Scientist: The target is the two-component-system connector protein YcgZ, from an unclassified Erwinia.

Target sequence: MRQSGHESENAENHSHFISSPSLPSQQETMGKIVVEILRSGEPLNRKSLCARLLGHLEAASSQEQERHYHQLIELLFGRT

Starting binder: SKYEKIKEAFRRFAKKSPKARRLGRLFEYLVEVVMEADSEEERERLKRRILRLGRKLVKRAGLSRELEREFRRILRVLEEA

Folding the sequences together gives this model.
């Protein structure tokens, strides 16, 4: 009996490197940043989100981290 | 405005190759953030930050020499704005 969905999610994405994920998902990162802004008392808007993402992009220590934060900025502005 | 022209320059740059696309679109968005600054002090601070970032990222973008020079030229226009 074949179980759909489970094997395909695990097999394809990281087979070359055989390592655990080193970066959070886009949802996890954006959620964390939103909570940080809300707790800080700053207004939550495109400017404050981008400022936090820009800070992370500036501090990124690997090309994987650079791509992660770069793509989040793209997501933030992608509709416009 | 001067920032609208700079945005358009990054947009045109982004269309020149797949590697230029990511860097160009990023900076198109970052110029929008500069335009949305609440004060001239904030705008200048943001401008300096994104210029420094652009000089760092362009070295790693894998661009031809001509495209790298074009990107750096747009950064100079932004710096002087």
């Amino acid at each position: 009996m074949r179980q759909s969905g489970h094997e395909s999610e695990n097999a394809e994405n990281h087979s070359h490197f055989i390592s655990s994920p080193s970066l959070p998902s886009q949802q996890e990162t954006m959620g964390k940043i939103v909570v940080e802004i809300l707790r800080s008392g700053e207004p939550l808007n495109r400017k404050s989100l981008c400022a936090r993402l820009l800070g992370h992009l500036e501090a990124a220590s690997s090309q994987e981290q650079e791509r992660h934060y770069h793509q989040l900025i793209e997501l933030l502005f992608g509709r416009t | 405005s001067k920032y609208e022209k700079i945005k358009e320059a990054f947009r045109r740059f982004a269309k020149k190759s797949p590697k230029a696309r990511r860097l160009g679109r990023l900076f198109e968005y970052l110029v929008e953030v500069v335009m949305e600054a609440d004060s001239e002090e904030e705008r200048e601070r943001l401008k300096r930050r994104i210029l420094r970032l652009g000089r760092k990222l362009v070295k790693r973008a894998g661009l031809s020499r001509e495209l790298e020079r074009e990107f750096r030229r747009i950064l100079r226009v932004l710096e002087e704005a």

All structures and effects on binding discussed here are computed predictions, not laboratory measurements.

What does R22H, in the binder's second helix, do?

Colleague: It is predicted to impair binding relative to the starting design. R22 has a hydrogen bond involving the backbone with target H70, whereas the histidine bonds to target E74. That may be a poor exchange, and the start remains the running best.

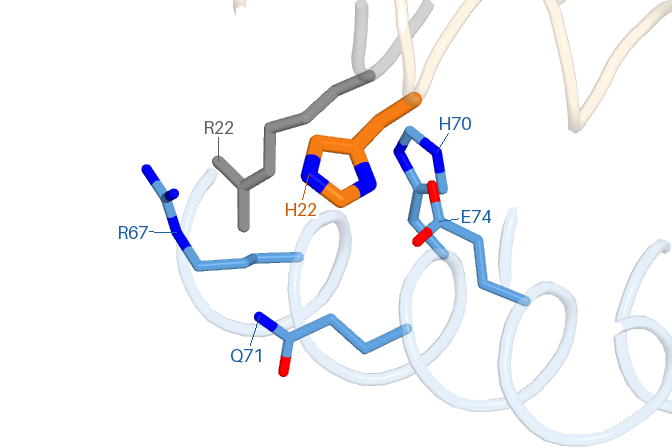
R22H near target R67, H70, Q71 and E74, with the old side chain gray, the new one orange and target residues blue. Here and below, any dashes link polar atoms that lie close in one sampled model; the description keeps to bonds found in a majority of the models.

Scientist: And R60V, in the binder's third helix?

Colleague: This candidate underperforms in silico. R60 forms a salt bridge with target E66, while the short, uncharged valine finds no lasting partner. Losing the charge pair is the likely cost, so arginine stays.

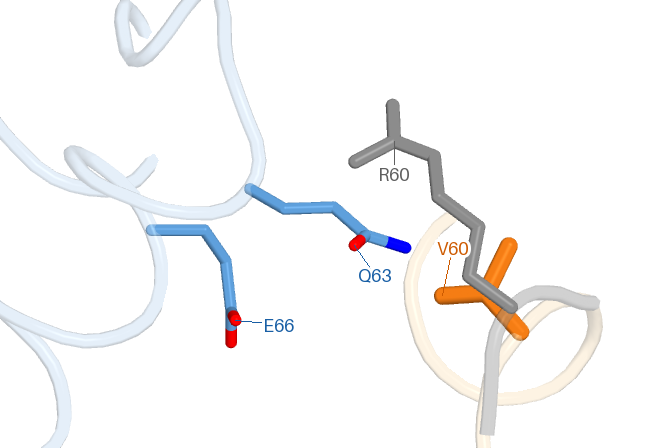
R60V with target Q63 and E66.

Scientist: How about E32T in the second helix?

Colleague: Predicted binding is about the same. Binder E32 only grazes target R46, F77 and T80, and threonine grazes just F77, so there seems to be little to lose. The mutation is not kept.

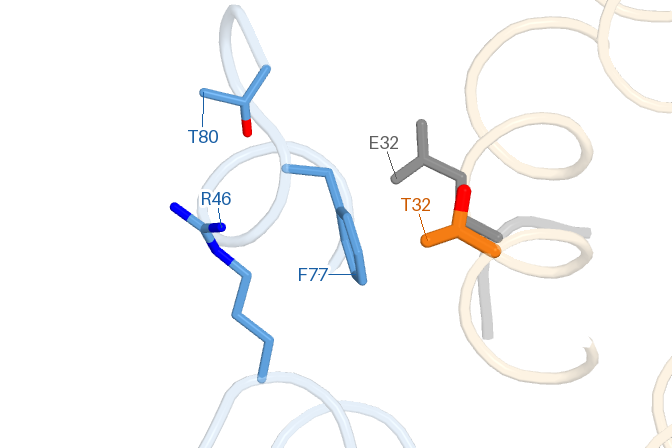
E32T beside target R46, F77 and T80.

Scientist: What happens with E36Y, a turn further along?

Colleague: It underperforms the running best in silico and is dropped. The glutamate brushes target K47, and tyrosine makes no persistent contact at all. Its rigid ring may fit poorly here, though so small a contact change hardly explains the result.

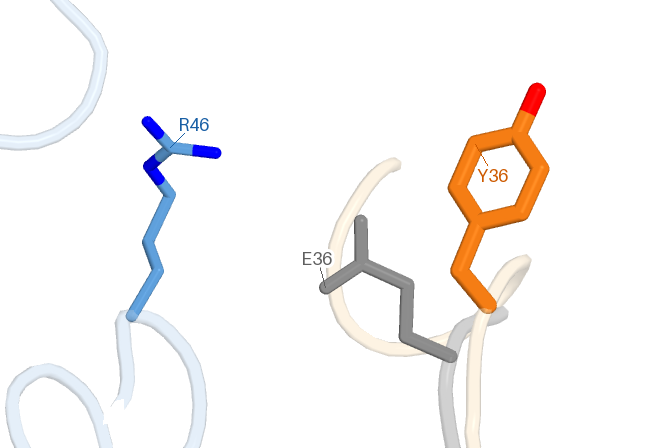
E36Y with target R46.

Scientist: Back at binder position 22, what does R22E do?

Colleague: It makes no appreciable difference in silico, and R22 stays. Glutamate keeps the backbone hydrogen bond with target H70 despite the reversed charge, which suggests that a positive charge is not what this position supplies.

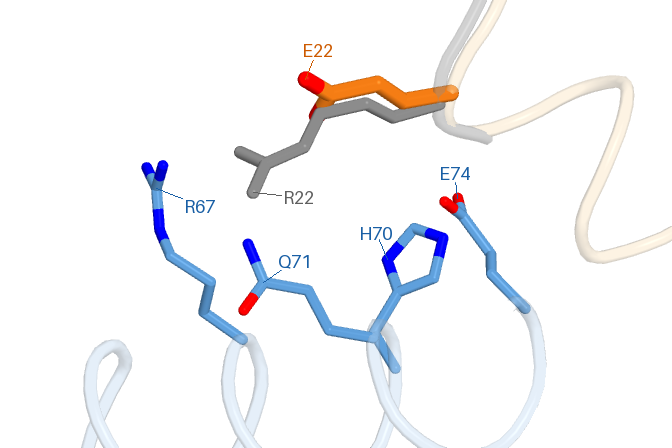
R22E near target R67, H70, Q71 and E74.

Scientist: And E36M, at the end of the second helix?

Colleague: This mutation is predicted to improve binding. Where glutamate only skimmed target K47, methionine packs against it, and binder I50 in the third helix gains contact with target L54. Lysine has a long hydrocarbon stem, and a flexible, nonpolar methionine may settle along it in a way that tyrosine cannot. The E36M candidate becomes the running best.

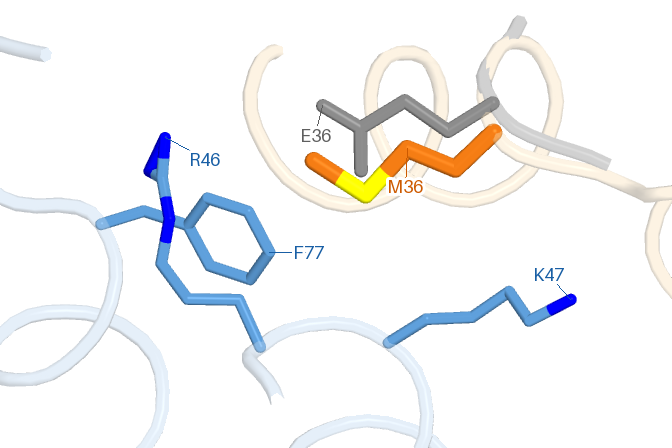
E36M among target R46, K47 and F77.

Scientist: On that background, what about Y29R in the second helix?

Colleague: The candidate underperforms in silico. Y29 lies against target I73, E74 and F77. Arginine retains F77 and hydrogen-bonds to target T80, but gives up the rest. Elsewhere, binder K56 gains a salt bridge with target E66, while binder L30 loses its packing against target L54. The lost packing seems to outweigh the new polar contacts, and tyrosine stays.

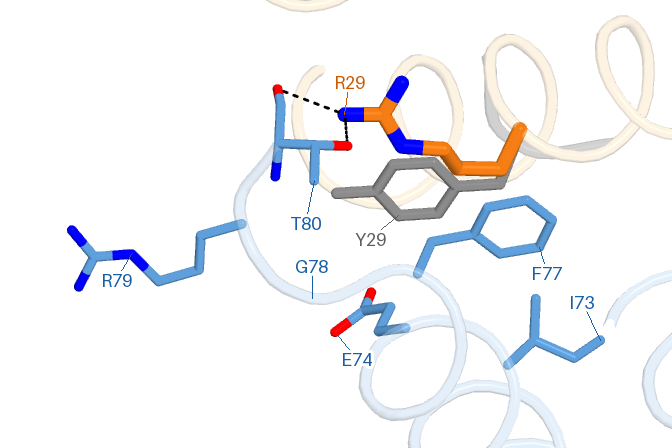
Y29R with target I73, E74, F77 and T80.

Scientist: What does L26N do, a turn earlier in that helix?

Colleague: It comes out roughly level in the predictions. Leucine rests against target L57, H70 and I73. Asparagine loses L57 but keeps the others and adds hydrogen bonds to H70, including to its backbone. Binder R22 also switches from hydrogen bonding with H70 to packing against it. The polar contacts may offset the lost hydrophobic one, but the running best keeps L26.

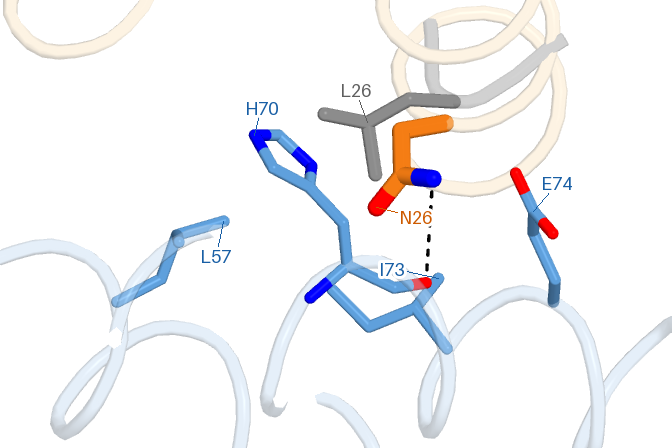
L26N beside target L57, H70, I73 and E74.

Scientist: And A9L, in the binder's first helix?

Colleague: Modelled binding hardly moves. Neither alanine nor leucine is in sustained contact with the target, so the added hydrophobic bulk presumably has nothing there to engage. A9 remains.

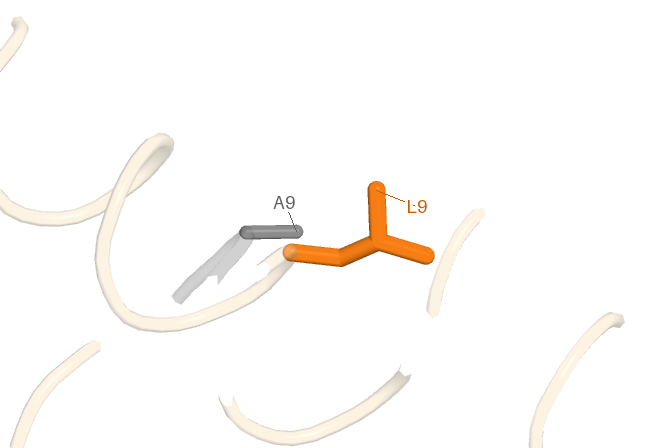
A9L, with no target residue near enough to be drawn.

Scientist: How does V33L fare in the second helix?

Colleague: It outperforms the running best in silico. Valine touches target C50 and F77, whereas leucine sits against C50 and K47. Its extra reach may fill the space by K47 better, enough to make up for binder K56 losing its hydrogen bond to the backbone of target E58. V33L is carried forward with E36M.

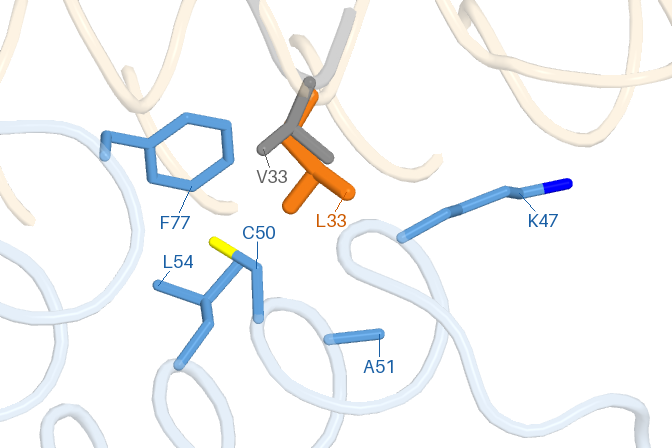
V33L among target K47, C50, A51, L54 and F77.

Scientist: What about L57M in the binder's third helix?

Colleague: The prediction is essentially unchanged. The binder's leucine has only glancing contact with target E66, and methionine adds an equally faint touch on target H70. Neither appears to contribute much, and the mutation is left out.

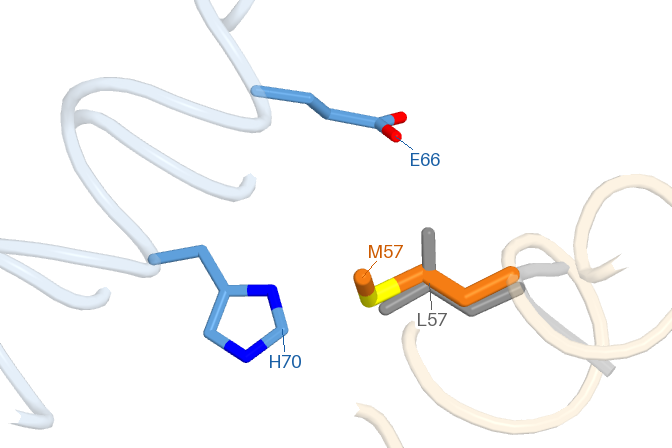
Binder L57M with target E66 and H70.

Scientist: And R60K, further along that helix?

Colleague: This one is neutral in silico, so R60 stays. Lysine preserves the salt bridge with target E66. Set beside the valine result, that suggests the position needs a long, positively charged side chain, and either residue serves.

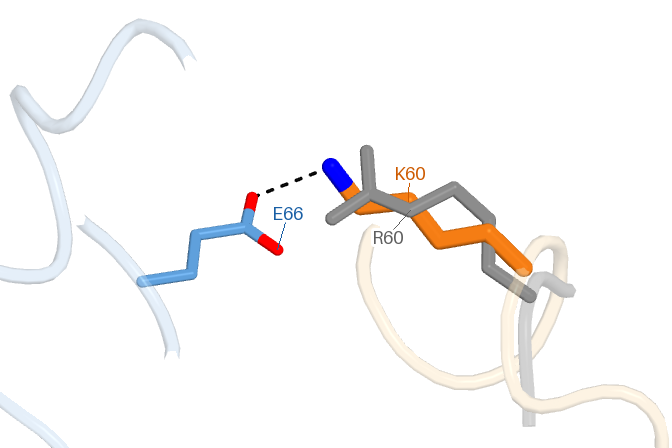
R60K with target E66.

Scientist: What does A37R do, in the loop between the binder's second and third helices?

Colleague: It is predicted to impair binding severely. Alanine lightly touches target K47, and arginine holds no stable target contact. Binder D38 and E42 both lose their salt bridges with K47, and binder E32 no longer packs against target F77. A bulky positive residue beside that lysine plausibly disrupts the acidic site around it. A37 is retained.

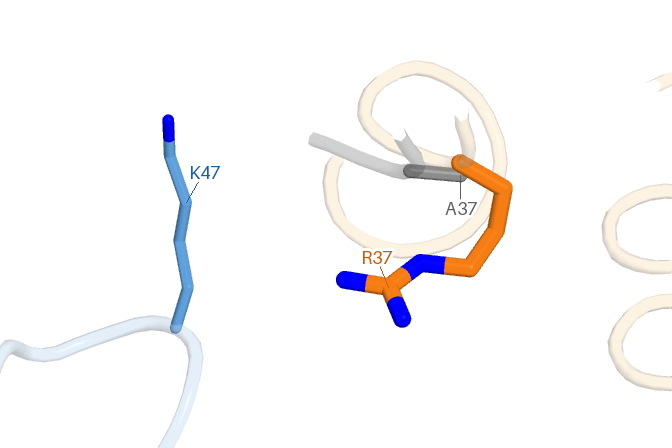
A37R with target K47.

Scientist: How does Y29R fare now that the binder also carries L33?

Colleague: This time it about matches the running best in silico. Tyrosine covers target I73, E74, F77 and G78. Arginine now keeps both I73 and F77 and forms a salt bridge with E74, as does binder R25. Those contacts may compensate for the ring better than the earlier arrangement did, so the effect seems to depend on the background. Y29 still stays.

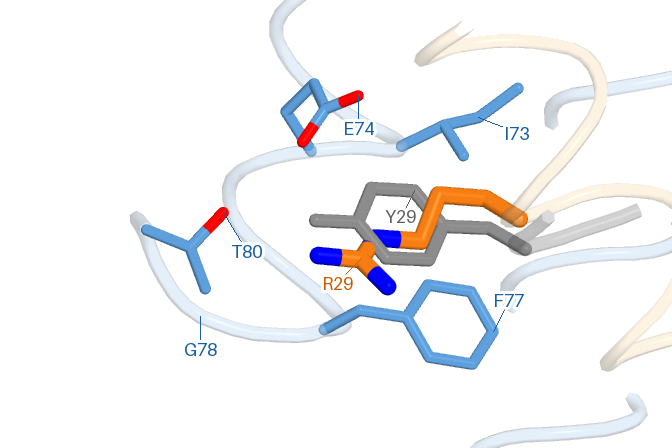
Y29R near target I73, E74, F77, G78 and T80.

Scientist: And R22S in the second helix?

Colleague: No real change in binding is predicted, and it is not adopted. Serine keeps the backbone hydrogen bond with target H70 and removes a positive charge close to target R67, while binder R25 gains a salt bridge with target E74. Arginine, glutamate and serine all keep the H70 bond and histidine does not, so that bond may matter more than the side chain's charge.

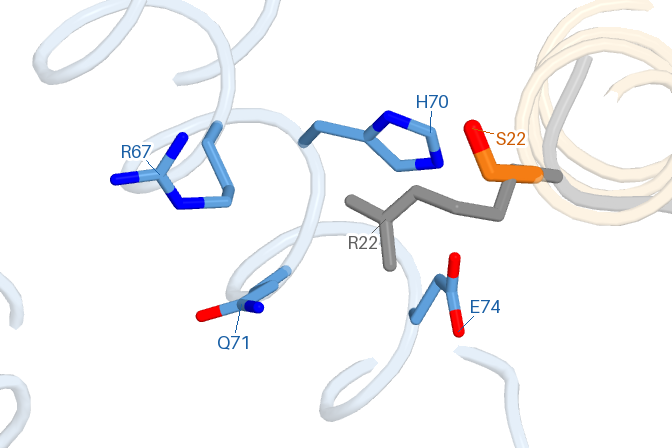
R22S beside target R67, H70, Q71 and E74.

Scientist: What about L30V, in the same helix?

Colleague: The candidate underperforms by a wide margin in silico. Leucine packs against target L54, which the shorter valine scarcely reaches, and binder R49 loses its own packing there. Valine probably leaves a gap in this hydrophobic patch, and its branching near the backbone also suits a helix less well. L30 stays.

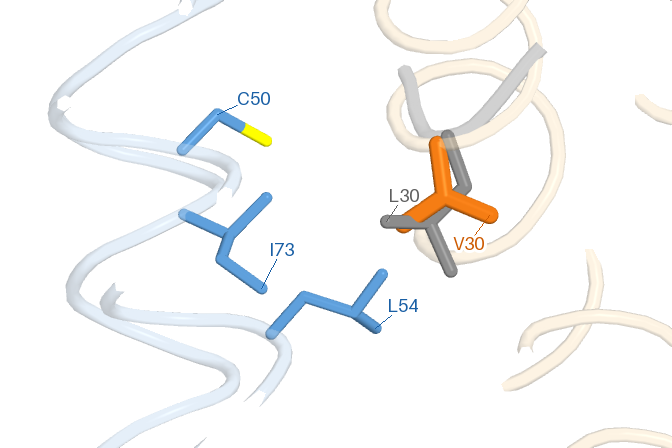
L30V with target C50, L54 and I73.

Scientist: What happens with K56V in the third helix?

Colleague: Computed binding holds about steady. In the running best, K56 forms a salt bridge with target E66, and valine has no steady partner. Binder R60 also pairs with E66, which may make the lysine's contribution dispensable. The mutation is not carried forward.

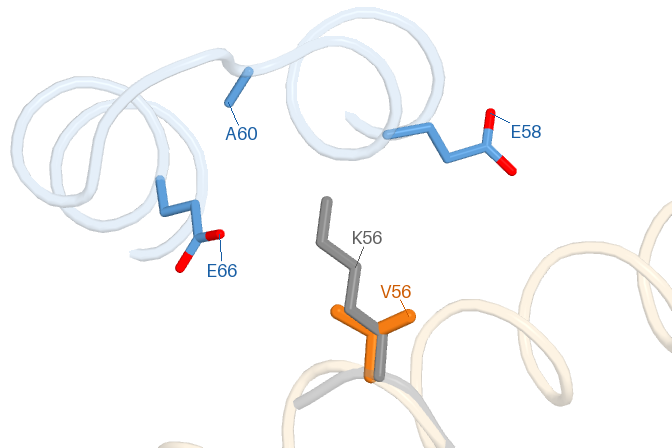
K56V near target E58, A60 and E66.

Scientist: And E42A, early in the third helix?

Colleague: The predictions have it impairing binding greatly, so E42 stays. The glutamate forms a salt bridge with target K47, while alanine has neither the charge nor the reach to replace it and loses touch with the target. This charge pair appears far less expendable than the one made by binder K56.

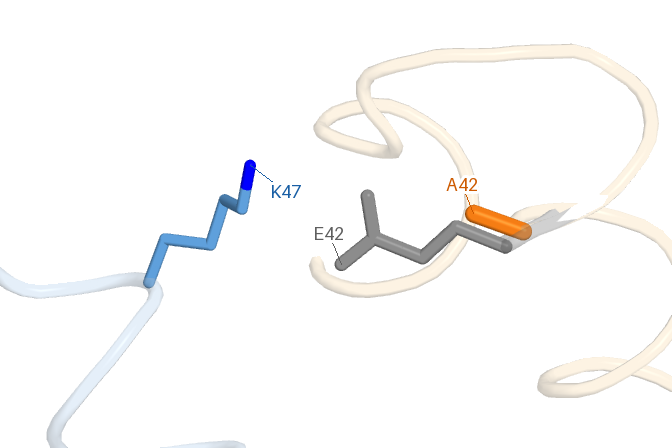
E42A with target K47.

Scientist: Which design is best overall?

Colleague: The one carrying E36M and V33L, which far outperforms the start in silico and has a confidently predicted interface.

Final binder: SKYEKIKEAFRRFAKKSPKARRLGRLFEYLVELVMMADSEEERERLKRRILRLGRKLVKRAGLSRELEREFRRILRVLEEA

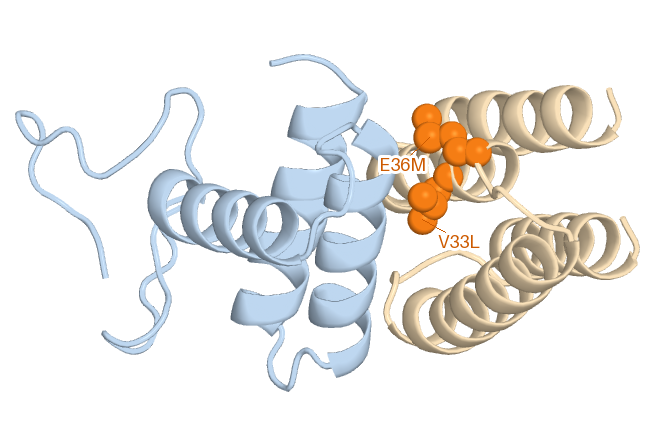
The final complex, with the target pale blue, the binder pale orange and the changed side chains, L33 and M36, as orange spheres.

Scientist: What does this target want from a binder?

Colleague: The predictions favor hydrophobic packing from the binder's second and third helices, flanked by salt bridges. Around target K47, they favor nonpolar side chains with some reach, binder L33 and M36, together with acidic D38 and E42 and a small residue at 37. Target L54 is best served by leucine at binder position 30, supported by R49 and I50, while binder L53 meets target L57.

Binder L26 and Y29 cover the target's surface from H70 to F77. Asparagine is tolerated at 26, but tyrosine is more dependable than arginine at 29. Binder position 60 calls for arginine or lysine facing target E66, and position 22 accepts varied residues that keep the backbone hydrogen bond with target H70.

The largest predicted losses come from shortening binder L30, removing the acid at 42 or placing arginine at 37. Histidine at 22, tyrosine at 36 and valine at 60 are also disfavored.